Scientist: A helix on our target, an Smr domain-containing protein, carries a glutamine that several antibody loops close around. Here are the sequences.

Target: MSLTIKTVNLKSDMPSVEEALQRLARELAIARKENVTLLKIIHGYGSTGAGGDIRIAVQRRLHDQIQEGQVRGCIFGENWSKTDDTTWRLLQAHSELKSDPHLGRRNQGITVVLL

Starting antibody Fv: VH: EVQLVESGGGLVQPGGSLRLSCAASGFTFSDYIIHWVRQAPGKGLEWVASISPYRGTTYYADSVKGRFTISADTSKNTAYLQMNSLRAEDTAVYYCARIDAYKNITFFVYWGQGTLVTVSS VL: DIQMTQSPSSLSASVGDRVTITCRASQSIGDRLAWYQQKPGKAPKLLIYSASNLVSGVPSRFSGSRSGTDFTLTISSLQPEDFATYYCQQNRGVIFTFGQGTKVEIK

This is the structural model for those sequences.
């Protein structure tokens, strides 16, 4: 199965947490219809506002979706590295990801979603 | 340490009722779906019911729908399985279980020790 | 309804043997399959998830593979502690189904 990657930005235009979650739901639905296998979410972590409120809410919503079978898994940006088991298995299956500019950067402003 | 402990099993006559408990510790109870899985003596595993304590969503196998009710009390970190109109085929060891979502393991990593329910005249 | 057909129902083997157990899904489930080991009087133990991913601490003699809707658990060199019953399980969707089990007995 080829890897289909999409990146979406949930913090564009300074949304509220509720607006960011609504955008997450829409982007997940679109990604599923487009057969995206890896969805990179840019949510930020509080460098310019209310801190990590969007990050916390997004990551919580994704945790719920993992348990409900809607999402296969997720990798928080600080764990997007070869030392993380889920990331390592993904890199073995798709070596082209080794050139991802976020890999190993411990960027708390992103979460990688496995669909 | 994640722990799940079942209780409330015993002997009951057909048509009777019994309530099982699954006491949870070592994790934030409201964050996780709790599942019941049963195993009749000498037989295989059968999923029975699931509950999300924070969403309140419940799921049931067709074999128990209408007779069993799953619930949760987040103040006690406990899930319950109310079993009504019990039948001989409900005789089983009942386990509660959950996944490990933080490790992206969407299969049952954590299990209790099980509690035996015997439905017999 | 996704049914899991597991085979064989039982087998006899000696320490050191290669053991293969199969599970077939009635429809496509991708890699959404796990293998469990269960010993008498104990709860099941997860060995392999997502068809081929070994749970941390499970010996490397256990492996899982997939071909379409056919899934295989292999024990490369059976050890005395591996005599147990093995179950597959699918989790595509909200209804979970298990195979009927394979009892591995000493020859």
């Amino acid at each position: 199965m080829s890897l289909t990657i999409k990146t979406v930005n949930l913090k564009s235009d300074m949304p509220s947490v509720e607006e960011a979650l609504q955008r997450l739901a829409r982007e997940l639905a679109i990604a599923r219809k487009e057969n995206v296998t890896l969805l990179k979410i840019i949510h930020g972590y509080g460098s310019t506002g209310a801190g990590g409120d969007i990050r916390i809410a997004v990551q919580r919503r994704l945790h719920d979706q993992i348990q409900e079978g809607q999402v296969r898994g997720c990798i928080f940006g600080e764990n997007w590295s070869k030392t993380d088991d889920t990331t390592w298995r993904l890199l073995q299956a798709h070596s082209e990801l080794k050139s991802d500019p976020h890999l190993g950067r411990r960027n708390q402003g992103i979460t990688v979603v496995l669909l | 340490e994640v722990q799940l402990v079942e209780s409330g099993g015993g002997l009951v006559q057909p048509g009777g009722s019994l309530r099982l408990s699954c006491a949870a510790s070592g994790f934030t109870f409201s964050d996780y779906i709790i599942h019941w899985v049963r195993q009749a003596p000498g037989k295989g595993l059968e999923w029975v019911a699931s509950i999300s304590p924070y969403r309140g969503t419940t799921y049931y196998a067709d074999s128990v729908k209408g007779r069993f009710t799953i619930s949760a009390d987040t103040s006690k970190n406990t899930a319950y399985l109310q079993m009504n109109s019990l039948r001989a085929e409900d005789t089983a060891v009942y386990y509660c279980a959950r996944i490990d979502a933080y490790k992206n393991i969407t299969f049952f990593v954590y299990w209790g020790q099980g509690t035996l329910v015997t439905v017999s005249s | 309804d996704i049914q899991m057909t597991q085979s064989p129902s039982s087998l006899s083997a000696s320490v050191g043997d290669r053991v293969t157990i199969t599970c077939r899904a009635s429809q496509s489930i991708g890699d959404r399959l796990a293998w469990y080991q269960q010993k008498p009087g104990k709860a099941p133990k997860l060995l392999i998830y997502s068809a081929s991913n070994l749970v941390s601490g499970v010996p490397s003699r256990f492996s899982g593979s997939r071909s379409g809707t056919d899934f295989t658990l292999t024990i490369s060199s059976l050890q005395p502690e591996d005599f147990a019953t093995y179950y597959c399980q699918q989790n595509r969707g909200v209804i979970f189904t298990f195979g009927q089990g394979t009892k591995v007995e000493i020859k």

How does the antibody sit, and what is our evidence?

Colleague: Nothing is measured in a lab; every structure and outcome is a computed prediction. H: and L: mark the heavy and light chains, each numbered sequentially, and target residues have no prefix.

The glutamine is Gln67. It hydrogen-bonds to the backbone of H:Asp31 and H:Ile33 and rests against H:Ile99. The heavy chain also reaches helical His63 and Glu68 and the strand at Gly73 and Cys74. The light chain meets Arg72 on that strand and Arg89 on another helix.

Scientist: Is the L:Arg32→Trp mutant, in CDR-L1, predicted to outperform the starting design at binding?

Colleague: No, it is predicted to underperform. L:Arg32 lies against the target's Arg72 despite their shared positive charge. Tryptophan keeps that packing without the repulsion, and H:Ala101 gains contact with Gln67, but the salt bridge from L:Asp31 to Arg72 disappears. A rigid ring may fit here less well than a flexible arginine.

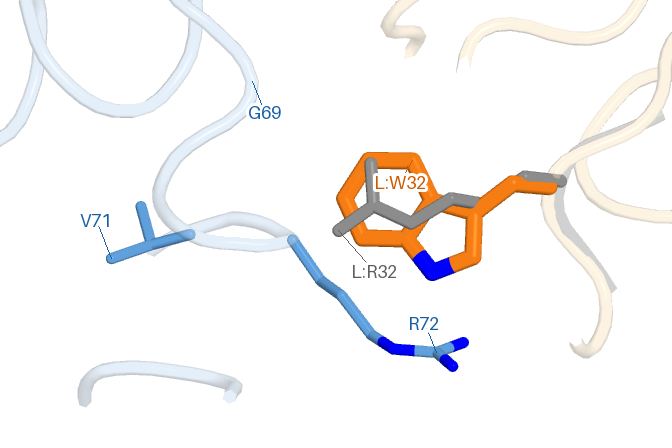
L:Arg32→Trp near Gly69, Val71 and Arg72, with the old side chain gray, the new one orange and the target's residues blue. Throughout, dashed lines are the polar contacts of just the one model drawn; the text goes by what most predictions agree on, which may be fewer bonds.

Scientist: Would L:Arg32→Tyr be expected to bind weaker than the starting design, or stronger?

Colleague: Weaker, most likely. Tyrosine packs against Arg72 and hydrogen-bonds to its backbone, yet the neighboring salt bridge goes again. Neither aromatic improves on arginine, so adjacent like charges are not automatically a flaw. The starting design remains the incumbent, our best so far.

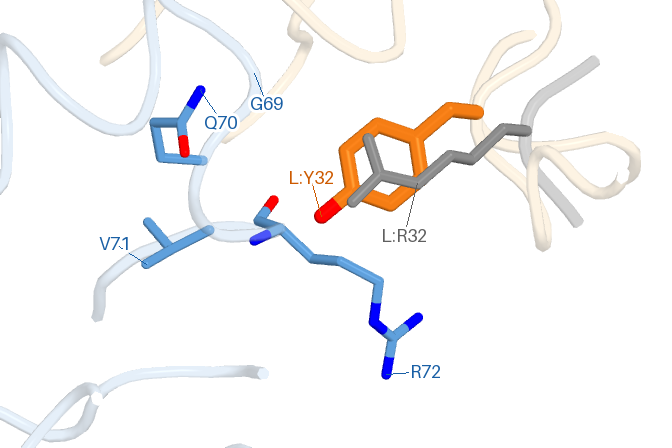
L:Arg32→Tyr beside the target's Gly69, Gln70, Val71 and Arg72.

Scientist: Pick the word for predicted binding with L:Asp31→Tyr, next door: stronger or weaker?

Colleague: Neither; about equal. Tyrosine gives up the salt bridge to Arg72 and finds no lasting contact, while L:Arg32 no longer sits close to that positive charge. Losing an attraction and a repulsion together may balance out. It also cautions against blaming the previous two results on the salt bridge alone.

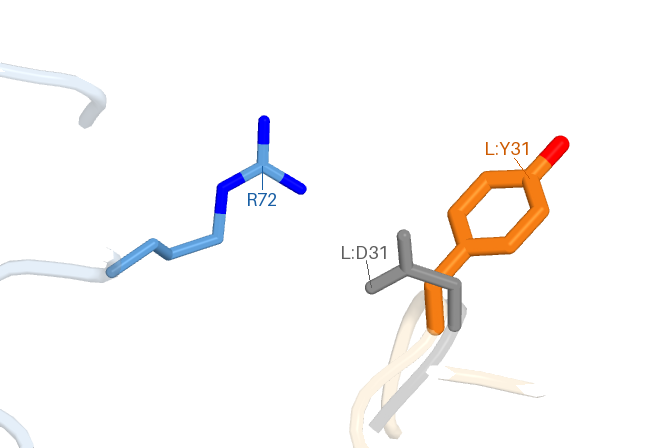
L:Asp31→Tyr with the target's Arg72.

Scientist: Is H:Tyr102→Glu, in CDR-H3, predicted to be the better binder?

Colleague: Yes, predicted better. Tyrosine only rests against His63, whereas glutamate hydrogen-bonds to it. A carboxylate is a good acceptor for a histidine ring's NH, which plausibly explains the gain, though a new hydrogen bond from L:Tyr49 to Arg89 may contribute. This mutant becomes the incumbent.

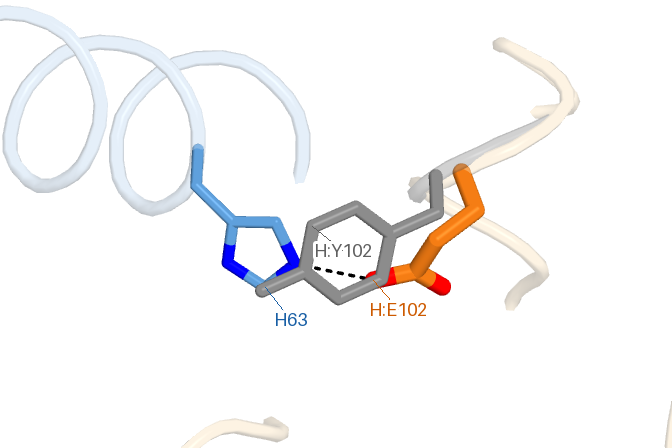
H:Tyr102→Glu with the target's His63.

Scientist: Does H:Lys103→Tyr, one step along, leave predicted binding unchanged?

Colleague: No, it goes down sharply. Either side chain merely grazes Thr86, so the changes lie elsewhere: H:Glu102 loses its bond to His63, H:Asn104 its packing on Thr86, and L:Arg32 its packing on Arg72. I infer that the ring disturbs how the loop presents its neighbors.

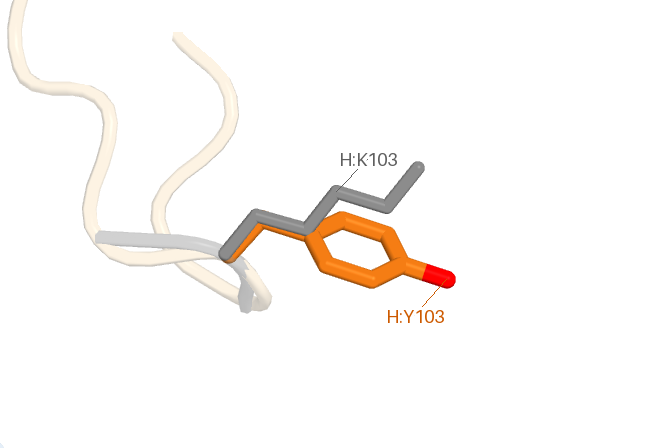
H:Lys103→Tyr, with no target residue near enough to be drawn.

Scientist: Is H:Ser30→Gly, in CDR-H1, a worse binder than the incumbent in the predictions?

Colleague: No, it is expected to bind about the same. Serine and glycine both just brush Arg60, so the hydroxyl appears to add little. The packing of H:Asn104 on Thr86 and L:Arg32 on Arg72 lapses here too, without evident cost. We keep serine.

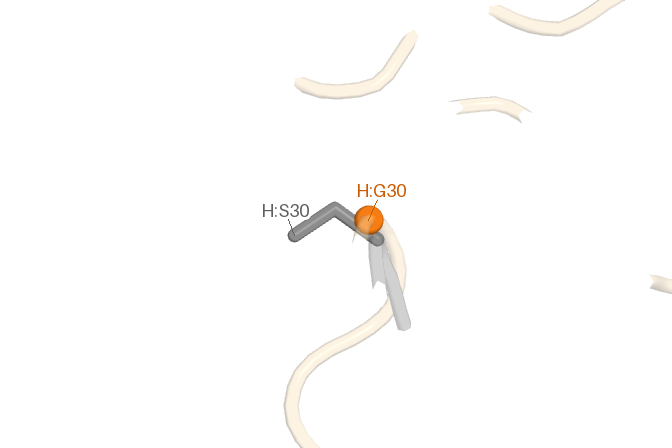
H:Ser30→Gly, with no target residue within drawing range.

Scientist: Does the model have H:Asn104→Arg, in CDR-H3, outperforming the incumbent?

Colleague: No, it underperforms by a wide margin. Asparagine nestles against Gly73 and Thr86, hydrogen-bonding to Thr86 and the backbone of Cys74. With arginine, the model cannot place the antibody reliably, so its contacts are unknown. A short amide can both donate and accept hydrogen bonds along a strand; a long, charged side chain probably cannot fit the same way.

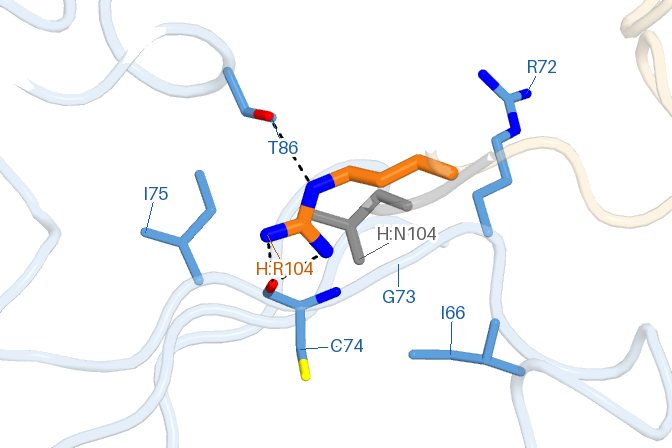
H:Asn104→Arg amid the target's Ile66, Arg72, Gly73, Cys74, Ile75 and Thr86.

Scientist: Would L:Gly93→Ile, in CDR-L3, be predicted to bind weaker or stronger?

Colleague: Probably neither; roughly equal. Glycine sits at the fringe of Glu68 and Gly69, and isoleucine forms no consistent contact. Added hydrophobic bulk seems to have nothing to cover here.

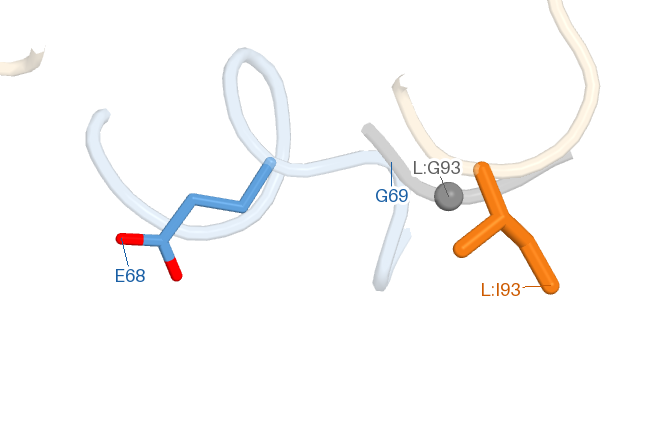
L:Gly93→Ile near the target's Glu68 and Gly69.

Scientist: And the expected binding of L:Gly93→Leu: stronger or weaker?

Colleague: Neither; about equal again. Leucine branches farther from the backbone but also fails to settle on the target, and L:Arg32 stops packing against Arg72. The position tolerates both substitutions, and neither is carried forward.

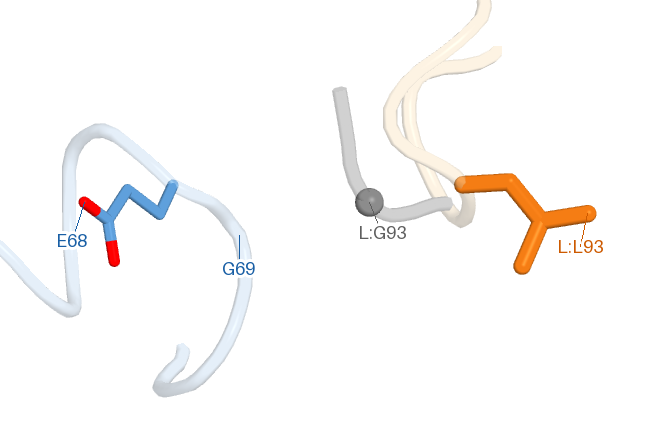
L:Gly93→Leu near the target's Glu68 and Gly69.

Scientist: Is H:Tyr54→Phe, in CDR-H2, predicted to be the better binder?

Colleague: No, predicted comparable. Tyrosine leans on Arg60, while phenylalanine only skims Arg60 and Asp64, and H:Asn104 loses its packing on Thr86. The hydroxyl and that closer fit seem dispensable. The incumbent stands.

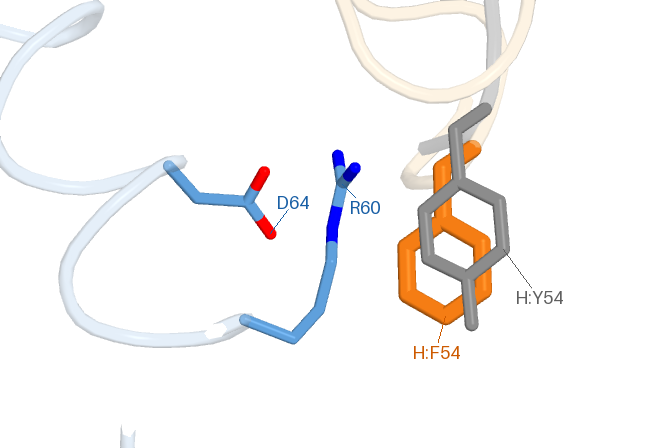
H:Tyr54→Phe with the target's Arg60 and Asp64.

Scientist: Does H:Ala101→Pro, in CDR-H3, leave computed binding unchanged?

Colleague: No, it goes up. Alanine packs only on His63; proline reaches His63, Ile66 and Gln67. Its compact ring probably fills this patch of helix better and may stiffen the loop too. The gain comes despite losing the L:Tyr49 bond to Arg89 and the H:Asn104 packing on Thr86. The new incumbent carries both H:Pro101 and H:Glu102.

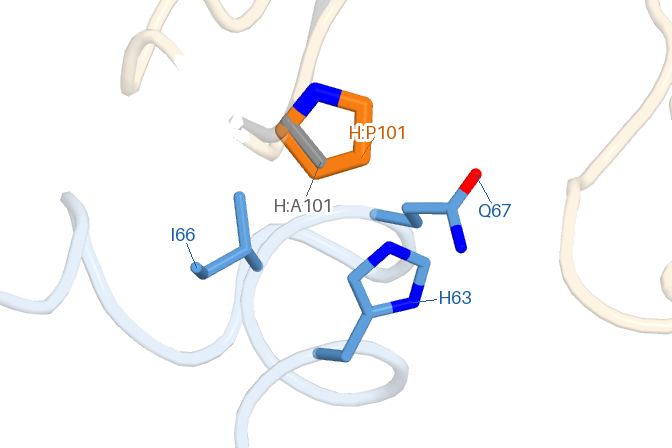
H:Ala101→Pro against the target's His63, Ile66 and Gln67.

Scientist: Is the antibody predicted to be a worse binder after H:Arg55→Ile, in CDR-H2?

Colleague: Yes, far worse. Arginine forms a salt bridge with Glu68, although it also lies near the positive Arg61. Isoleucine yields no trustworthy binding arrangement. It has neither the reach nor the charge to pair with Glu68, and that pairing presumably outweighs any repulsion from Arg61.

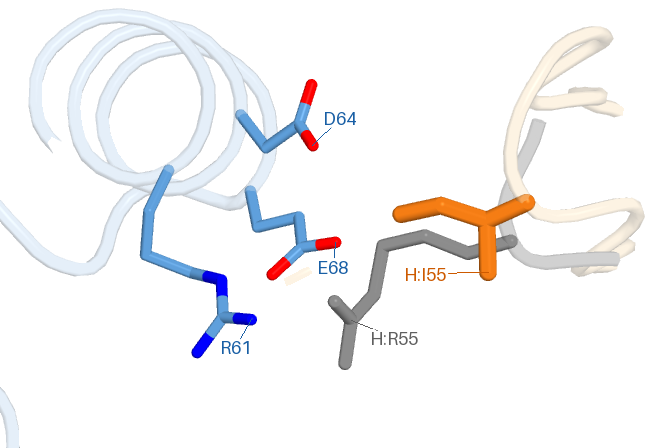
H:Arg55→Ile near the target's Arg61, Asp64 and Glu68.

Scientist: Is L:Tyr49→Glu, in the framework, expected to outperform the incumbent?

Colleague: No, they are predicted to perform alike. Tyrosine now makes only glancing contact with Arg89, and so does glutamate. Opposite charges could pair, but no salt bridge appears, so tyrosine stays.

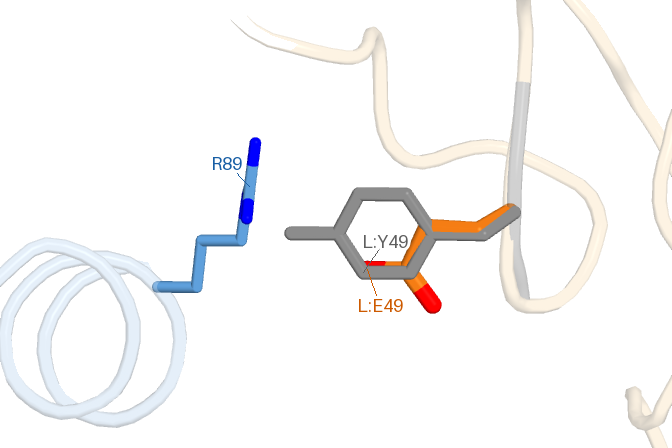
L:Tyr49→Glu with the target's Arg89.

Scientist: Would H:Tyr32→Asn, in CDR-H1, bind weaker or stronger in the model?

Colleague: Much weaker, most likely. Tyrosine packs against His63, whereas the smaller asparagine only brushes Gln67. H:Pro101 also loses Ile66, and a new hydrogen bond from L:Arg32 to the backbone of Gly69 does not make up the difference. The aromatic ring seems both to cover His63 and to support the packing nearby.

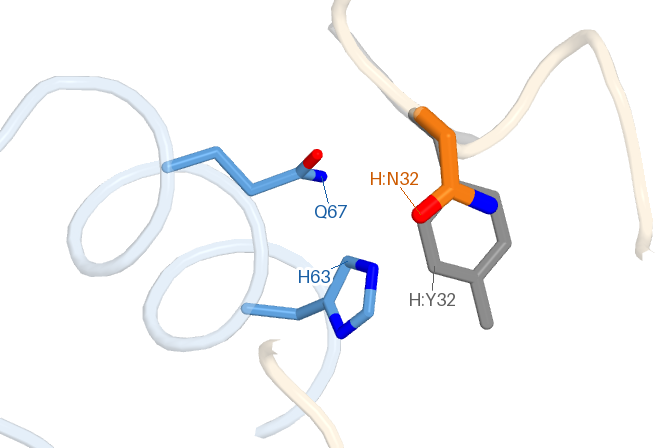
H:Tyr32→Asn with the target's His63 and Gln67.

Scientist: Which design comes out best overall?

Colleague: The one with H:Tyr102→Glu and H:Ala101→Pro. It is predicted to bind far better than the start, with a confidently modelled interface, though real binding is unknown.

Its sequence is: VH: EVQLVESGGGLVQPGGSLRLSCAASGFTFSDYIIHWVRQAPGKGLEWVASISPYRGTTYYADSVKGRFTISADTSKNTAYLQMNSLRAEDTAVYYCARIDPEKNITFFVYWGQGTLVTVSS VL: DIQMTQSPSSLSASVGDRVTITCRASQSIGDRLAWYQQKPGKAPKLLIYSASNLVSGVPSRFSGSRSGTDFTLTISSLQPEDFATYYCQQNRGVIFTFGQGTKVEIK

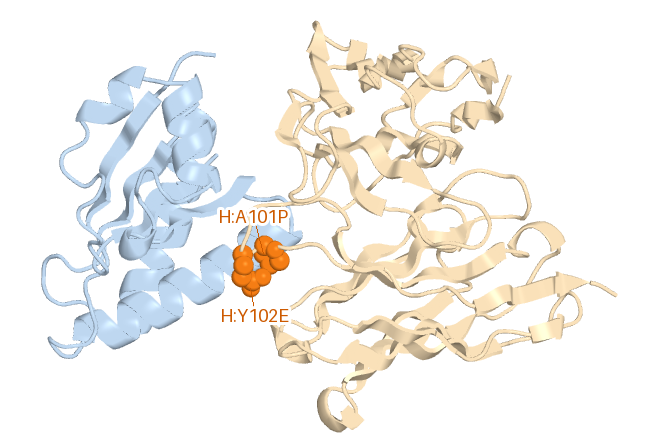
The whole final complex, with the target pale blue, the binder pale orange and the side chains that differ from the start as orange spheres.

Scientist: So what does this target want from a binder?

Colleague: The predictions favor a close fit to the helix bearing His63, Ile66 and Gln67: an aromatic ring at H:32, a compact proline at H:101 and a hydrogen-bond acceptor such as glutamate at H:102. They also favor a long positive side chain at H:55 for Glu68, and a short amide at H:104 for the Cys74 backbone and Thr86.

The best design retains the backbone bonds from H:Asp31 and H:Ile33 to Gln67, the packing of H:Ile99, and the hold of L:Asn53 and L:Leu54 on Arg89, though no substitution tests these. The changes tried at H:30, H:54, L:31, L:49 and L:93 make little predicted difference.

The predictions argue against aromatics in place of L:Arg32 or H:Lys103, arginine at H:104, a small polar residue at H:32, and giving up the salt bridge to Glu68.